# Substitutions in a minibinder against a bacterial truncated hemoglobin

The target is a bacterial group 1 truncated hemoglobin, a small heme-binding protein. Its site is mostly helical, with a hydrophobic patch among many charged side chains. The binder is a 90-residue minibinder.

Target sequence: MSESLFSRLGGQNAVNTAVDIFYRKMLTDERVSHFFDDIDMEQQILKQKGFLTMVFGGPNHYSGKNMREGHAHLIKRGLNDTHVDIVIEHLGATLKELGATTEDINQVAAIANSVRDDVLGRS

Starting binder sequence: PPLTLEEARRFLAEAAREFKARVEAEGGSEPGSLVPSEKRQGPYWKLYGAVARLAFSPEFEEILAELPVEEEYRDFIREMREDVREIRRR

Folding the sequences together gives this model.
């Protein structure tokens, strides 16, 4: 509570490492890897760094509205709750590899869940 | 739907060309110049995804031999393949 996960894991270097681990998991998971086929990977990486920085409690420019707009095209391709669950699972596994505690992983999962409806274009 | 083998082969060839072009644009002469995590950008990850689609294909080495890139890049792609295969085995 007193020190952000961002600081405890090593700041921006930890975010960069998390992006690396996370994408390796996502791109090797056949359940979700196809969502990356037709996207601008350069822009996707920037968005992911911003999101991970936000969930780590670091300095960020995250906006909830950007989540809804950034995923609208994926909803047309069948993005649903199962895929969000898989993403959160990989995020948790990524944090575990970085040395995050179970408590930290649960907090990050809660933050990721808080944007689920925006990602899926609901409510 | 999943890519056919033919589509996956074409995707890998395209990704390999783009990755090599990025390495050269960044002033590098070898694929290792994009290994540090802060240097891993769009073309790197496009290549990783392309490799992941073919990682368990029995034709992988035939496909690799046909790629329009130098042997250094083929060795780098083999390392990516092994990383994918290790992740998938866990």
């Amino acid at each position: 509570m007193s020190e952000s996960l961002f600081s405890r894991l090593g700041g921006q270097n930890a975010v960069n490492t998390a992006v690396d681990i996370f994408y390796r998991k996502m791109l090797t998971d056949e359940r979700v890897s196809h969502f990356f086929d037709d996207i601008d990977m350069e822009q996707q990486i920037l968005k992911q760094k911003g999101f991970l920085t936000m969930v780590f409690g670091g300095p960020n420019h995250y906006s909830g509205k950007n989540m809804r707009e950034g995923h609208a095209h994926l909803i047309k391709r069948g993005l649903n709750d199962t895929h969000v669950d898989i993403v959160i699972e990989h995020l948790g596994a990524t944090l575990k590899e970085l040395g995050a505690t179970t408590e930290d992983i649960n907090q990050v999962a809660a933050i990721a869940n808080s944007v689920r409806d925006d990602v899926l274009g609901r409510s | 739907p999943p890519l056919t083998l033919e589509e996956a082969r074409r995707f890998l060839a395209e990704a390999a060309r783009e990755f090599k072009a990025r390495v050269e644009a960044e002033g590098g002469s070898e694929p290792g110049s994009l290994v540090p995590s802060e240097k891993r950008q769009g073309p790197y990850w496009k290549l990783y995804g392309a490799v992941a689609r073919l990682a368990f294909s029995p034709e992988f080495e035939e496909i690799l031999a046909e790629l329009p890139v130098e042997e250094e890049y083929r060795d780098f792609i083999r390392e990516m393949r092994e990383d994918v295969r290790e992740i998938r085995r866990r």

All structures and outcomes here are computed predictions, not laboratory measurements.

At the start, binder helix 2 lies across target Asp20, Tyr23, Arg24, Leu27, Thr28 and Ile45, while helix 4 meets target Arg24, Thr28 and Glu30. Every substitution is made in the binder, and each design is built from and compared with the best so far, called the incumbent.

## Design 1: Tyr48 to His, Ile87 to Lys, Arg90 to Val

Binder Tyr48, in helix 2, rests against target Arg24, Leu27 and Thr28. Binder Ile87, in helix 4, touches target Arg24 and Thr28, and the binder's last residue, Arg90, lies near target Lys25. With all three replaced, the predicted verdict on binding is much worse.

The variant cannot be placed reliably on the target, and the loss cannot be assigned to any one substitution. The starting design remains the incumbent.

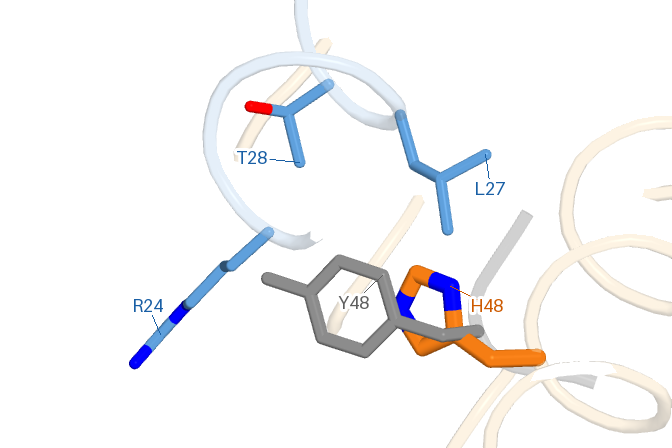
Tyr48 to His, with the old side chain in gray, the new one in orange, and target Arg24, Leu27 and Thr28 in blue. Each close-up shows one of several predicted models, with close polar atoms joined by dashes; the discussion ignores those that don't recur across predictions.

## Design 2: Tyr48 to Gln

Here Tyr48, with its contacts to target Arg24, Leu27 and Thr28, changes alone. Under Tyr48 to Gln, predicted affinity goes down sharply.

No dependable bound arrangement emerges. Glutamine can form hydrogen bonds but probably cannot replace the broad packing face of the ring. The substitution is dropped.

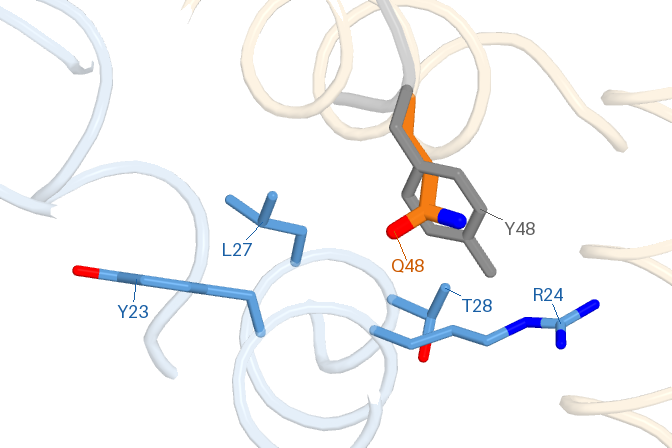
Tyr48 to Gln beside target Tyr23, Arg24, Leu27 and Thr28.

## Design 3: Phe11 to Arg

Binder Phe11, in helix 1, has no lasting contact with the target. With arginine there, computed affinity increases relative to the incumbent.

Arg11 forms a salt bridge with target Asp38. A long, positive side chain appears to suit this acidic loop, to which phenylalanine offers little. This design becomes the incumbent.

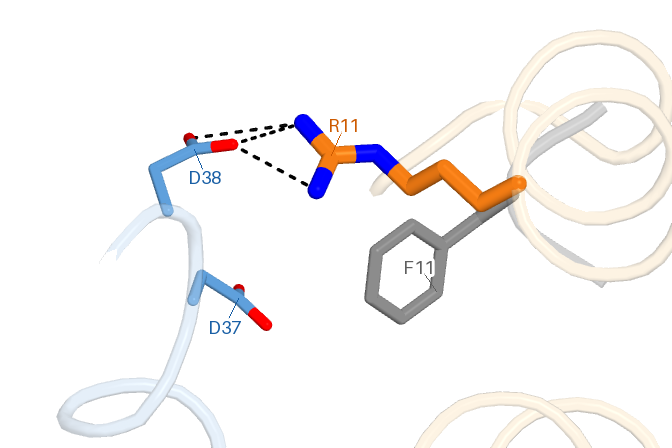
Phe11 to Arg with target Asp37 and Asp38.

## Design 4: Tyr48 to Asn

In the new incumbent, binder Tyr48 still covers target Arg24, Leu27 and Thr28. According to the prediction, asparagine here makes the binder far worse at holding the target.

The binder's placement becomes uncertain. Asparagine is polar and even shorter than glutamine, so it presumably leaves the same surface uncovered. Tyr48 stays.

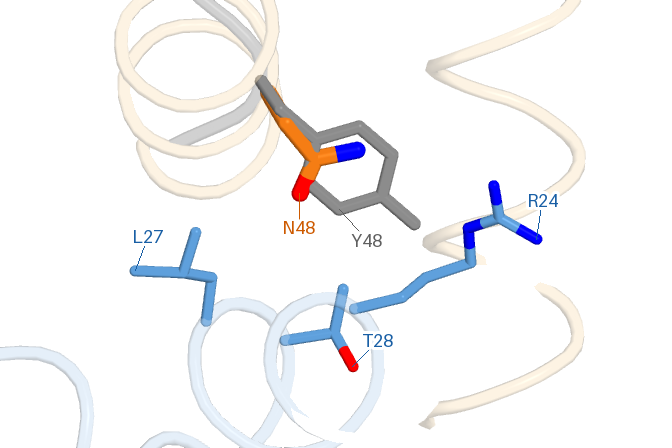
Tyr48 to Asn beside target Arg24, Leu27 and Thr28.

## Design 5: Ser37 to Pro

Ser37, in a binder loop, grazes target Asn16, Thr17 and Asp20. When it becomes proline, modelled binding holds about level.

Proline makes the same faint contacts, which suggests that neither the serine hydroxyl nor a stiffer backbone matters much here. The incumbent keeps serine.

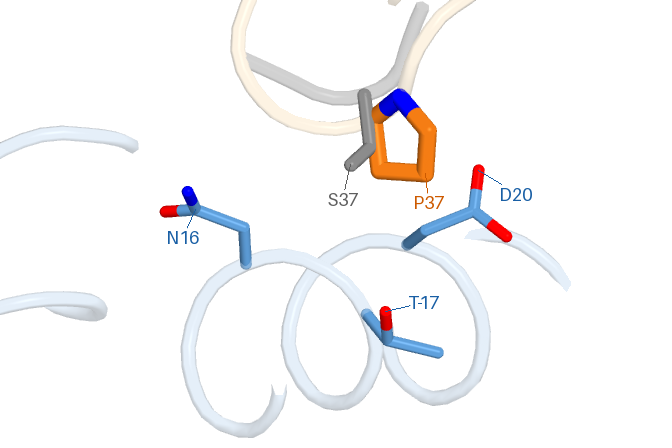
Ser37 to Pro with target Asn16, Thr17 and Asp20.

## Design 6: Arg11 to Gln, Gln41 to Val, Asp83 to Ile

Binder Arg11 pairs with target Asp38, and binder Asp83, in helix 4, with target Arg24. Binder Gln41, in helix 2, brushes target Glu42 and Ile45. Introduce the three substitutions and the result is a steep decline in predicted binding.

Both salt bridges disappear, as do binder Arg40's contact with target Asp20 and binder Gly42's backbone hydrogen bond to target Glu42. Val41 now packs against target Ile45, binder Pro36 meets target Asp20, and binder Leu34 and Tyr44 hydrogen-bond to target Arg24. The lost charge pairs plausibly outweigh these gains, though the effects cannot be separated. None of the substitutions is kept.

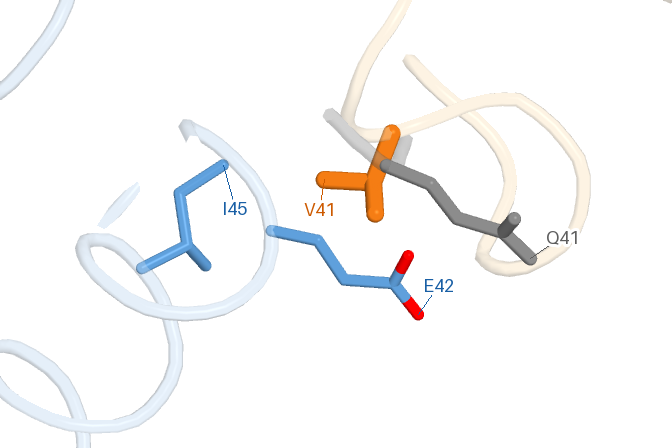
Gln41 to Val with target Glu42 and Ile45.

## Design 7: Trp45 to Asn

Binder Trp45, in helix 2, spans target Asp20, Tyr23, Arg24, Leu27 and Ile45. The computed verdict on asparagine here is greatly worsened binding.

No trustworthy complex is predicted. A small amide probably cannot fill the space that the indole occupies on the hydrophobic patch. Trp45 stays.

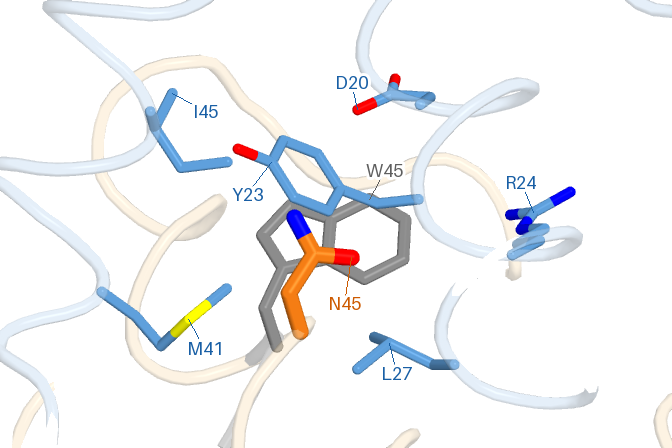
Trp45 to Asn among target Asp20, Tyr23, Arg24, Leu27, Met41 and Ile45.

## Design 8: Ile87 to Glu

Binder Ile87 leans on target Arg24 and Thr28. Under Ile87 to Glu, predicted affinity goes up.

Glu87 keeps contact with target Thr28 and lies against target Lys25, forming a salt bridge that seems to outweigh the nearby negative charge of target Glu97. Elsewhere, target Arg24 gains a hydrogen bond with binder Tyr44 and a like-charged neighbor in binder Arg40. This design becomes the incumbent.

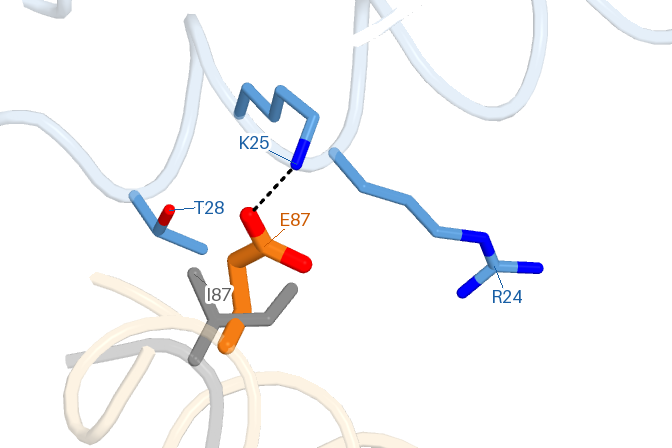
Ile87 to Glu with target Arg24, Lys25 and Thr28.

## Design 9: Arg40 to Tyr, Gly49 to Thr, Ala52 to Arg

All three positions lie in binder helix 2. Arg40 pairs with target Asp20 near target Arg24, Gly49 skims target Leu27, and Ala52 sits against target Thr28. For this variant, computed affinity falls far below the incumbent's.

Its placement is too uncertain for contacts to be read. Larger side chains at 49 and 52 may crowd the target, and losing Arg40's charge may also matter. The incumbent stands.

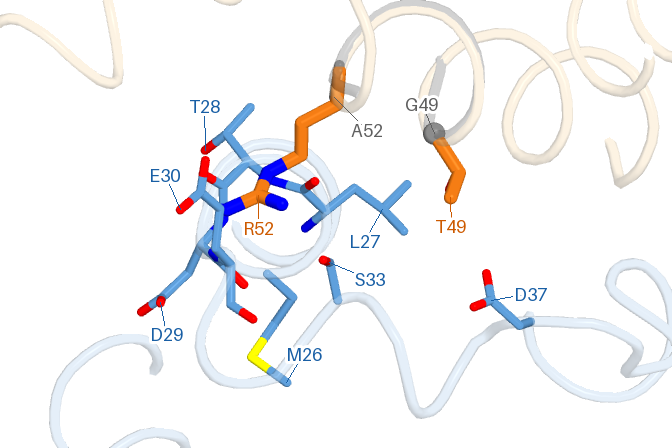
Ala52 to Arg and Gly49 to Thr, laid onto the earlier design's pose, near target Leu27, Thr28, Glu30 and Asp37.

## Design 10: Tyr44 to Phe, Phe56 to Asp, Pro58 to Glu

Binder Tyr44, in helix 2, hydrogen-bonds to target Arg24, while binder loop residues Phe56 and Pro58 make no consistent contact. According to the prediction, these substitutions make the binder better at holding the target.

Phe44 only grazes target Arg24, and Asp56 and Glu58 stay clear of the interface. Binder Arg40 loses both its salt bridge with target Asp20 and its closeness to target Arg24. The contacts do not explain the gain, and no single substitution can be credited. All three enter the incumbent.

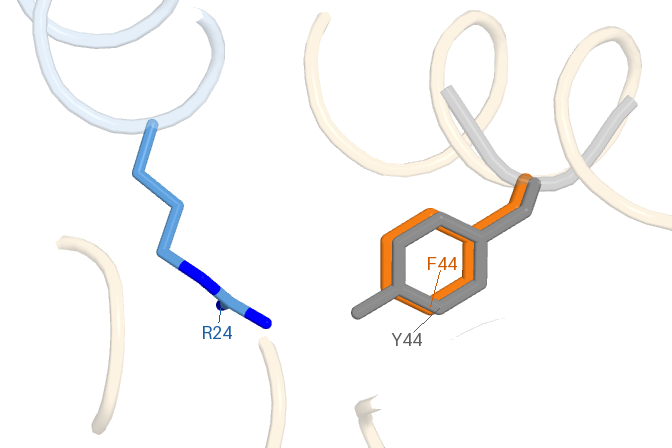
Tyr44 to Phe beside target Arg24.

## Design 11: Tyr48 to Arg

The ring of binder Tyr48 continues to lie over target Arg24, Leu27 and Thr28. When arginine replaces it, modelled binding worsens greatly.

The binder finds no well-defined position. Length alone apparently cannot replace tyrosine's packing, and a positive charge beside target Arg24 may add repulsion. Tyr48 is retained.

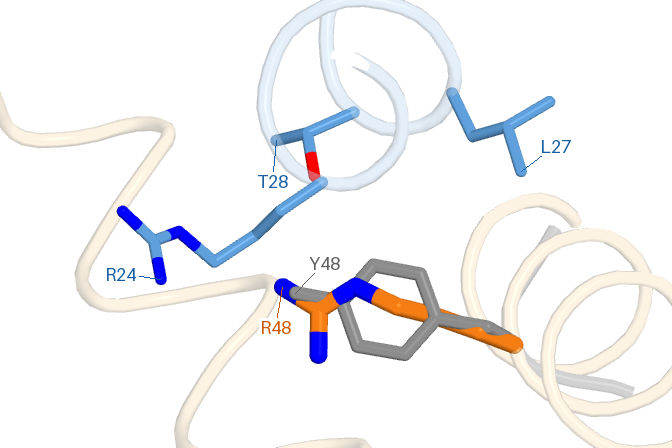
Tyr48 to Arg beside target Arg24, Leu27 and Thr28.

## Design 12: Gln41 to Leu

Binder Gln41 now lightly touches target Asp20 and Ile45. Introduce leucine and there is essentially no shift in predicted binding.

Leu41 packs against target Ile45, as valine does in design 6, but this extra hydrophobic contact seems to add little. The incumbent keeps glutamine.

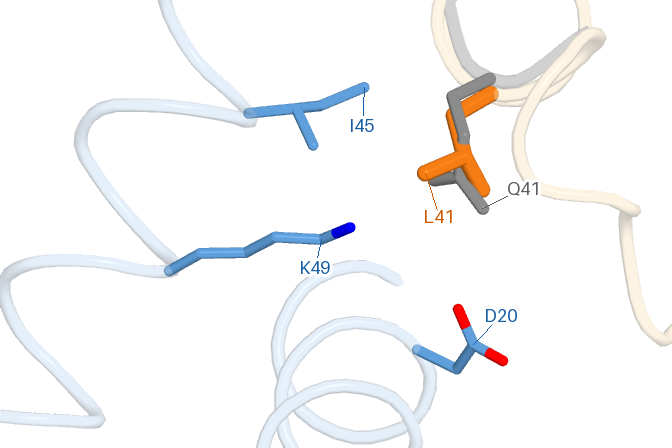
Gln41 to Leu with target Asp20, Ile45 and Lys49.

## Design 13: Leu34 to Tyr, Pro36 to Ile, Trp45 to Tyr

In a binder loop, Leu34 makes a backbone hydrogen bond to target Arg24, and Pro36 brushes target Asp20. Binder Trp45 covers target Asp20, Tyr23, Arg24, Leu27, Met41 and Ile45. The predicted verdict on this combination is worsened binding.

Both loop contacts vanish. Tyr45 packs against target Tyr23, Leu27 and Ile45 and hydrogen-bonds to target Asp20, but loses target Arg24 and Met41. Binder Gln41 gains a hydrogen bond to target Lys49. The smaller ring may do only part of tryptophan's work, although the loop substitutions could also be responsible. The incumbent stands.

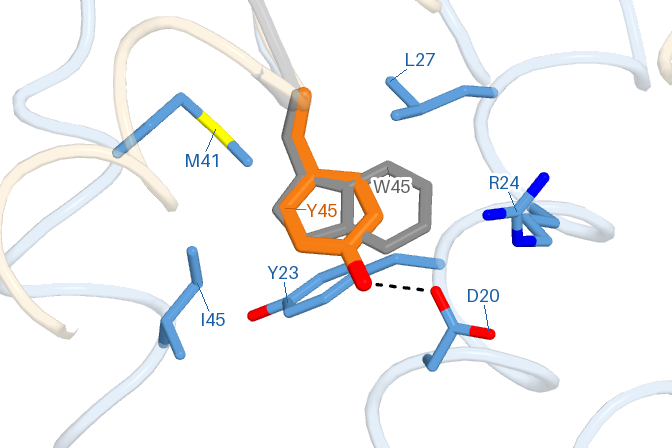
Trp45 to Tyr among target Asp20, Tyr23, Arg24, Leu27, Met41 and Ile45.

## Design 14: Arg90 to Tyr

At the binder's end, Arg90 now makes only a glancing contact with target Glu97. Under Arg90 to Tyr, expected affinity goes down.

Tyr90 has no persistent contact, and binder Arg40 again pairs with target Asp20, close to target Arg24. A weak attraction to target Glu97 may be lost, but the contacts give no firm explanation. Arg90 stays.

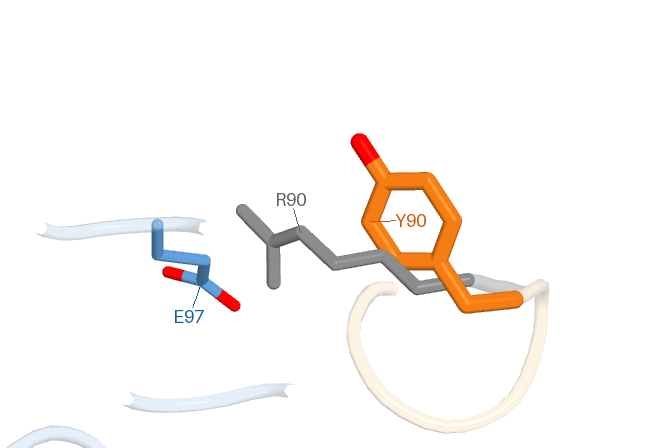
Arg90 to Tyr with target Glu97.

## Design 15: Glu87 to Arg

Binder Glu87 pairs with target Lys25, touches target Thr28 and lies near target Glu97. With its charge reversed, computed affinity roughly matches the incumbent's.

Arg87 packs against target Arg24, despite the positive charges there and on target Lys25, while binder Arg88 gains contact with target Glu30. The new packing may offset the lost salt bridge, so negative charge does not appear essential here. Glu87 is retained.

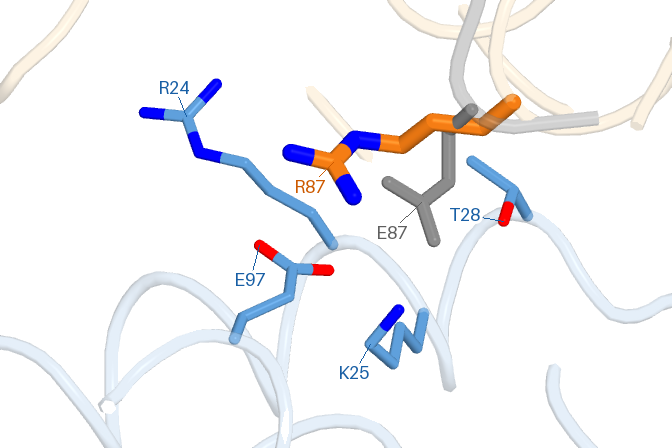
Glu87 to Arg with target Arg24, Lys25, Thr28 and Glu97.

## Design 16: Val84 to Thr

Binder Val84, in helix 4, rests on target Thr28. When threonine takes its place, predicted binding worsens.

Thr84 keeps the contact. Binder Glu87 gains a salt bridge to target Arg24, binder Arg90 approaches that same arginine, and binder Arg88 meets target Glu30. Threonine resembles valine in shape but swaps a methyl for a hydroxyl, which is probably costly to bury. Val84 stays.

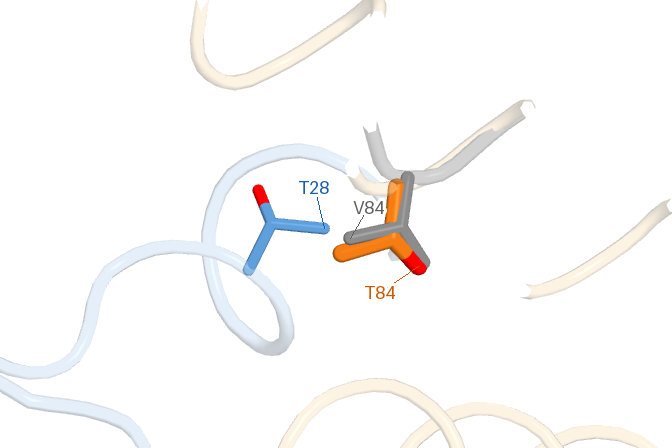
Val84 to Thr beside target Thr28.

## Design 17: Lys46 to Tyr

Binder Lys46, in helix 2, just reaches target Met41. According to the prediction, tyrosine here makes the binder worse at holding the target.

Tyr46 packs against that methionine, and binder Arg40 regains its salt bridge to target Asp20 along with its proximity to target Arg24. These contacts do not clearly account for the decline. The substitution is dropped.

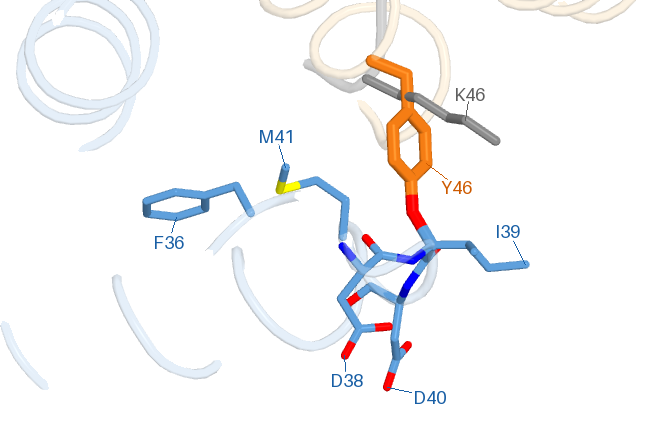
Lys46 to Tyr with target Phe36, Asp38, Ile39, Asp40 and Met41.

## Design 18: Gly42 to Arg

Binder Gly42, in helix 2, lies in light contact with target Met41, Glu42 and Ile45. Introduce arginine and the result is a decline in predicted binding.

Arg42 packs against target Met41 and Glu42 and forms a salt bridge with the latter, while binder Arg11 gains one with target Asp37. These favorable-looking contacts leave the result unexplained, though glycine may let the helix sit closer. Gly42 stays.

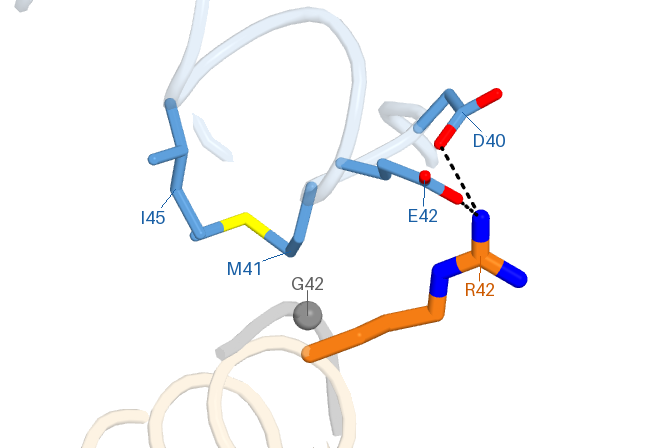
Gly42 to Arg with target Asp40, Met41, Glu42 and Ile45.

## The final design: Phe11 to Arg, Tyr44 to Phe, Phe56 to Asp, Pro58 to Glu, Ile87 to Glu

Design 10, which also carries the substitutions from designs 3 and 8, is the best overall. Its predicted binding is far better than the starting design's, and its interface is modelled with confidence.

Final binder sequence: PPLTLEEARRRLAEAAREFKARVEAEGGSEPGSLVPSEKRQGPFWKLYGAVARLADSEEFEEILAELPVEEEYRDFIREMREDVREERRR

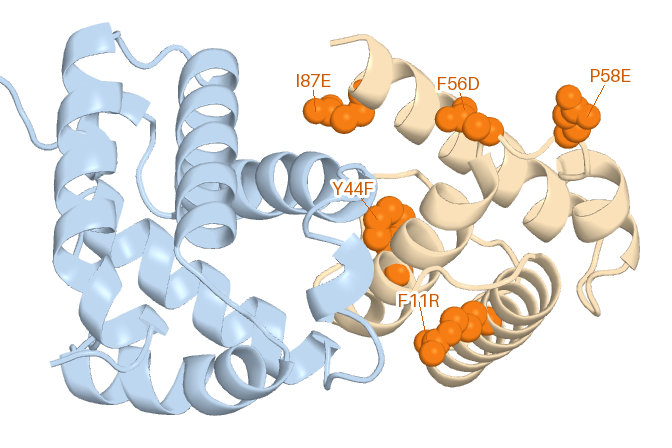
The final complex, with the target in pale blue, the binder in pale orange and the side chains that differ from the start as orange spheres.

## What this target wants from a binder

The predictions favor large aromatic side chains on binder helix 2. Trp45 covers the patch around target Tyr23, Leu27, Met41 and Ile45, and Tyr48 covers target Arg24, Leu27 and Thr28. From helix 4, binder Val84 and Arg88 also meet target Thr28, with nonpolar valine preferred to threonine.

Around this center, the favored design supplies complementary charges. Binder Arg11, Arg22 and Arg53 pair with target Asp38, Glu42 and Asp37, respectively, and binder Asp83 and Glu87 with target Arg24 and Lys25. Of these, only Arg11 and Glu87 are shown individually to improve predicted binding, and arginine serves about equally at 87. Binder Leu34 adds a backbone hydrogen bond to target Arg24, while binder Phe44, Asp56 and Glu58 are supported only as a group.

The predictions weigh heavily against replacing binder Trp45 with asparagine, or Tyr48 with glutamine, asparagine or arginine. They also disfavor arginine at binder position 42 and tyrosine at 46 or 90. Extra contacts with target Met41, Glu42 or Ile45 bring no predicted gain in these designs, so an added contact is not enough reason to keep a substitution.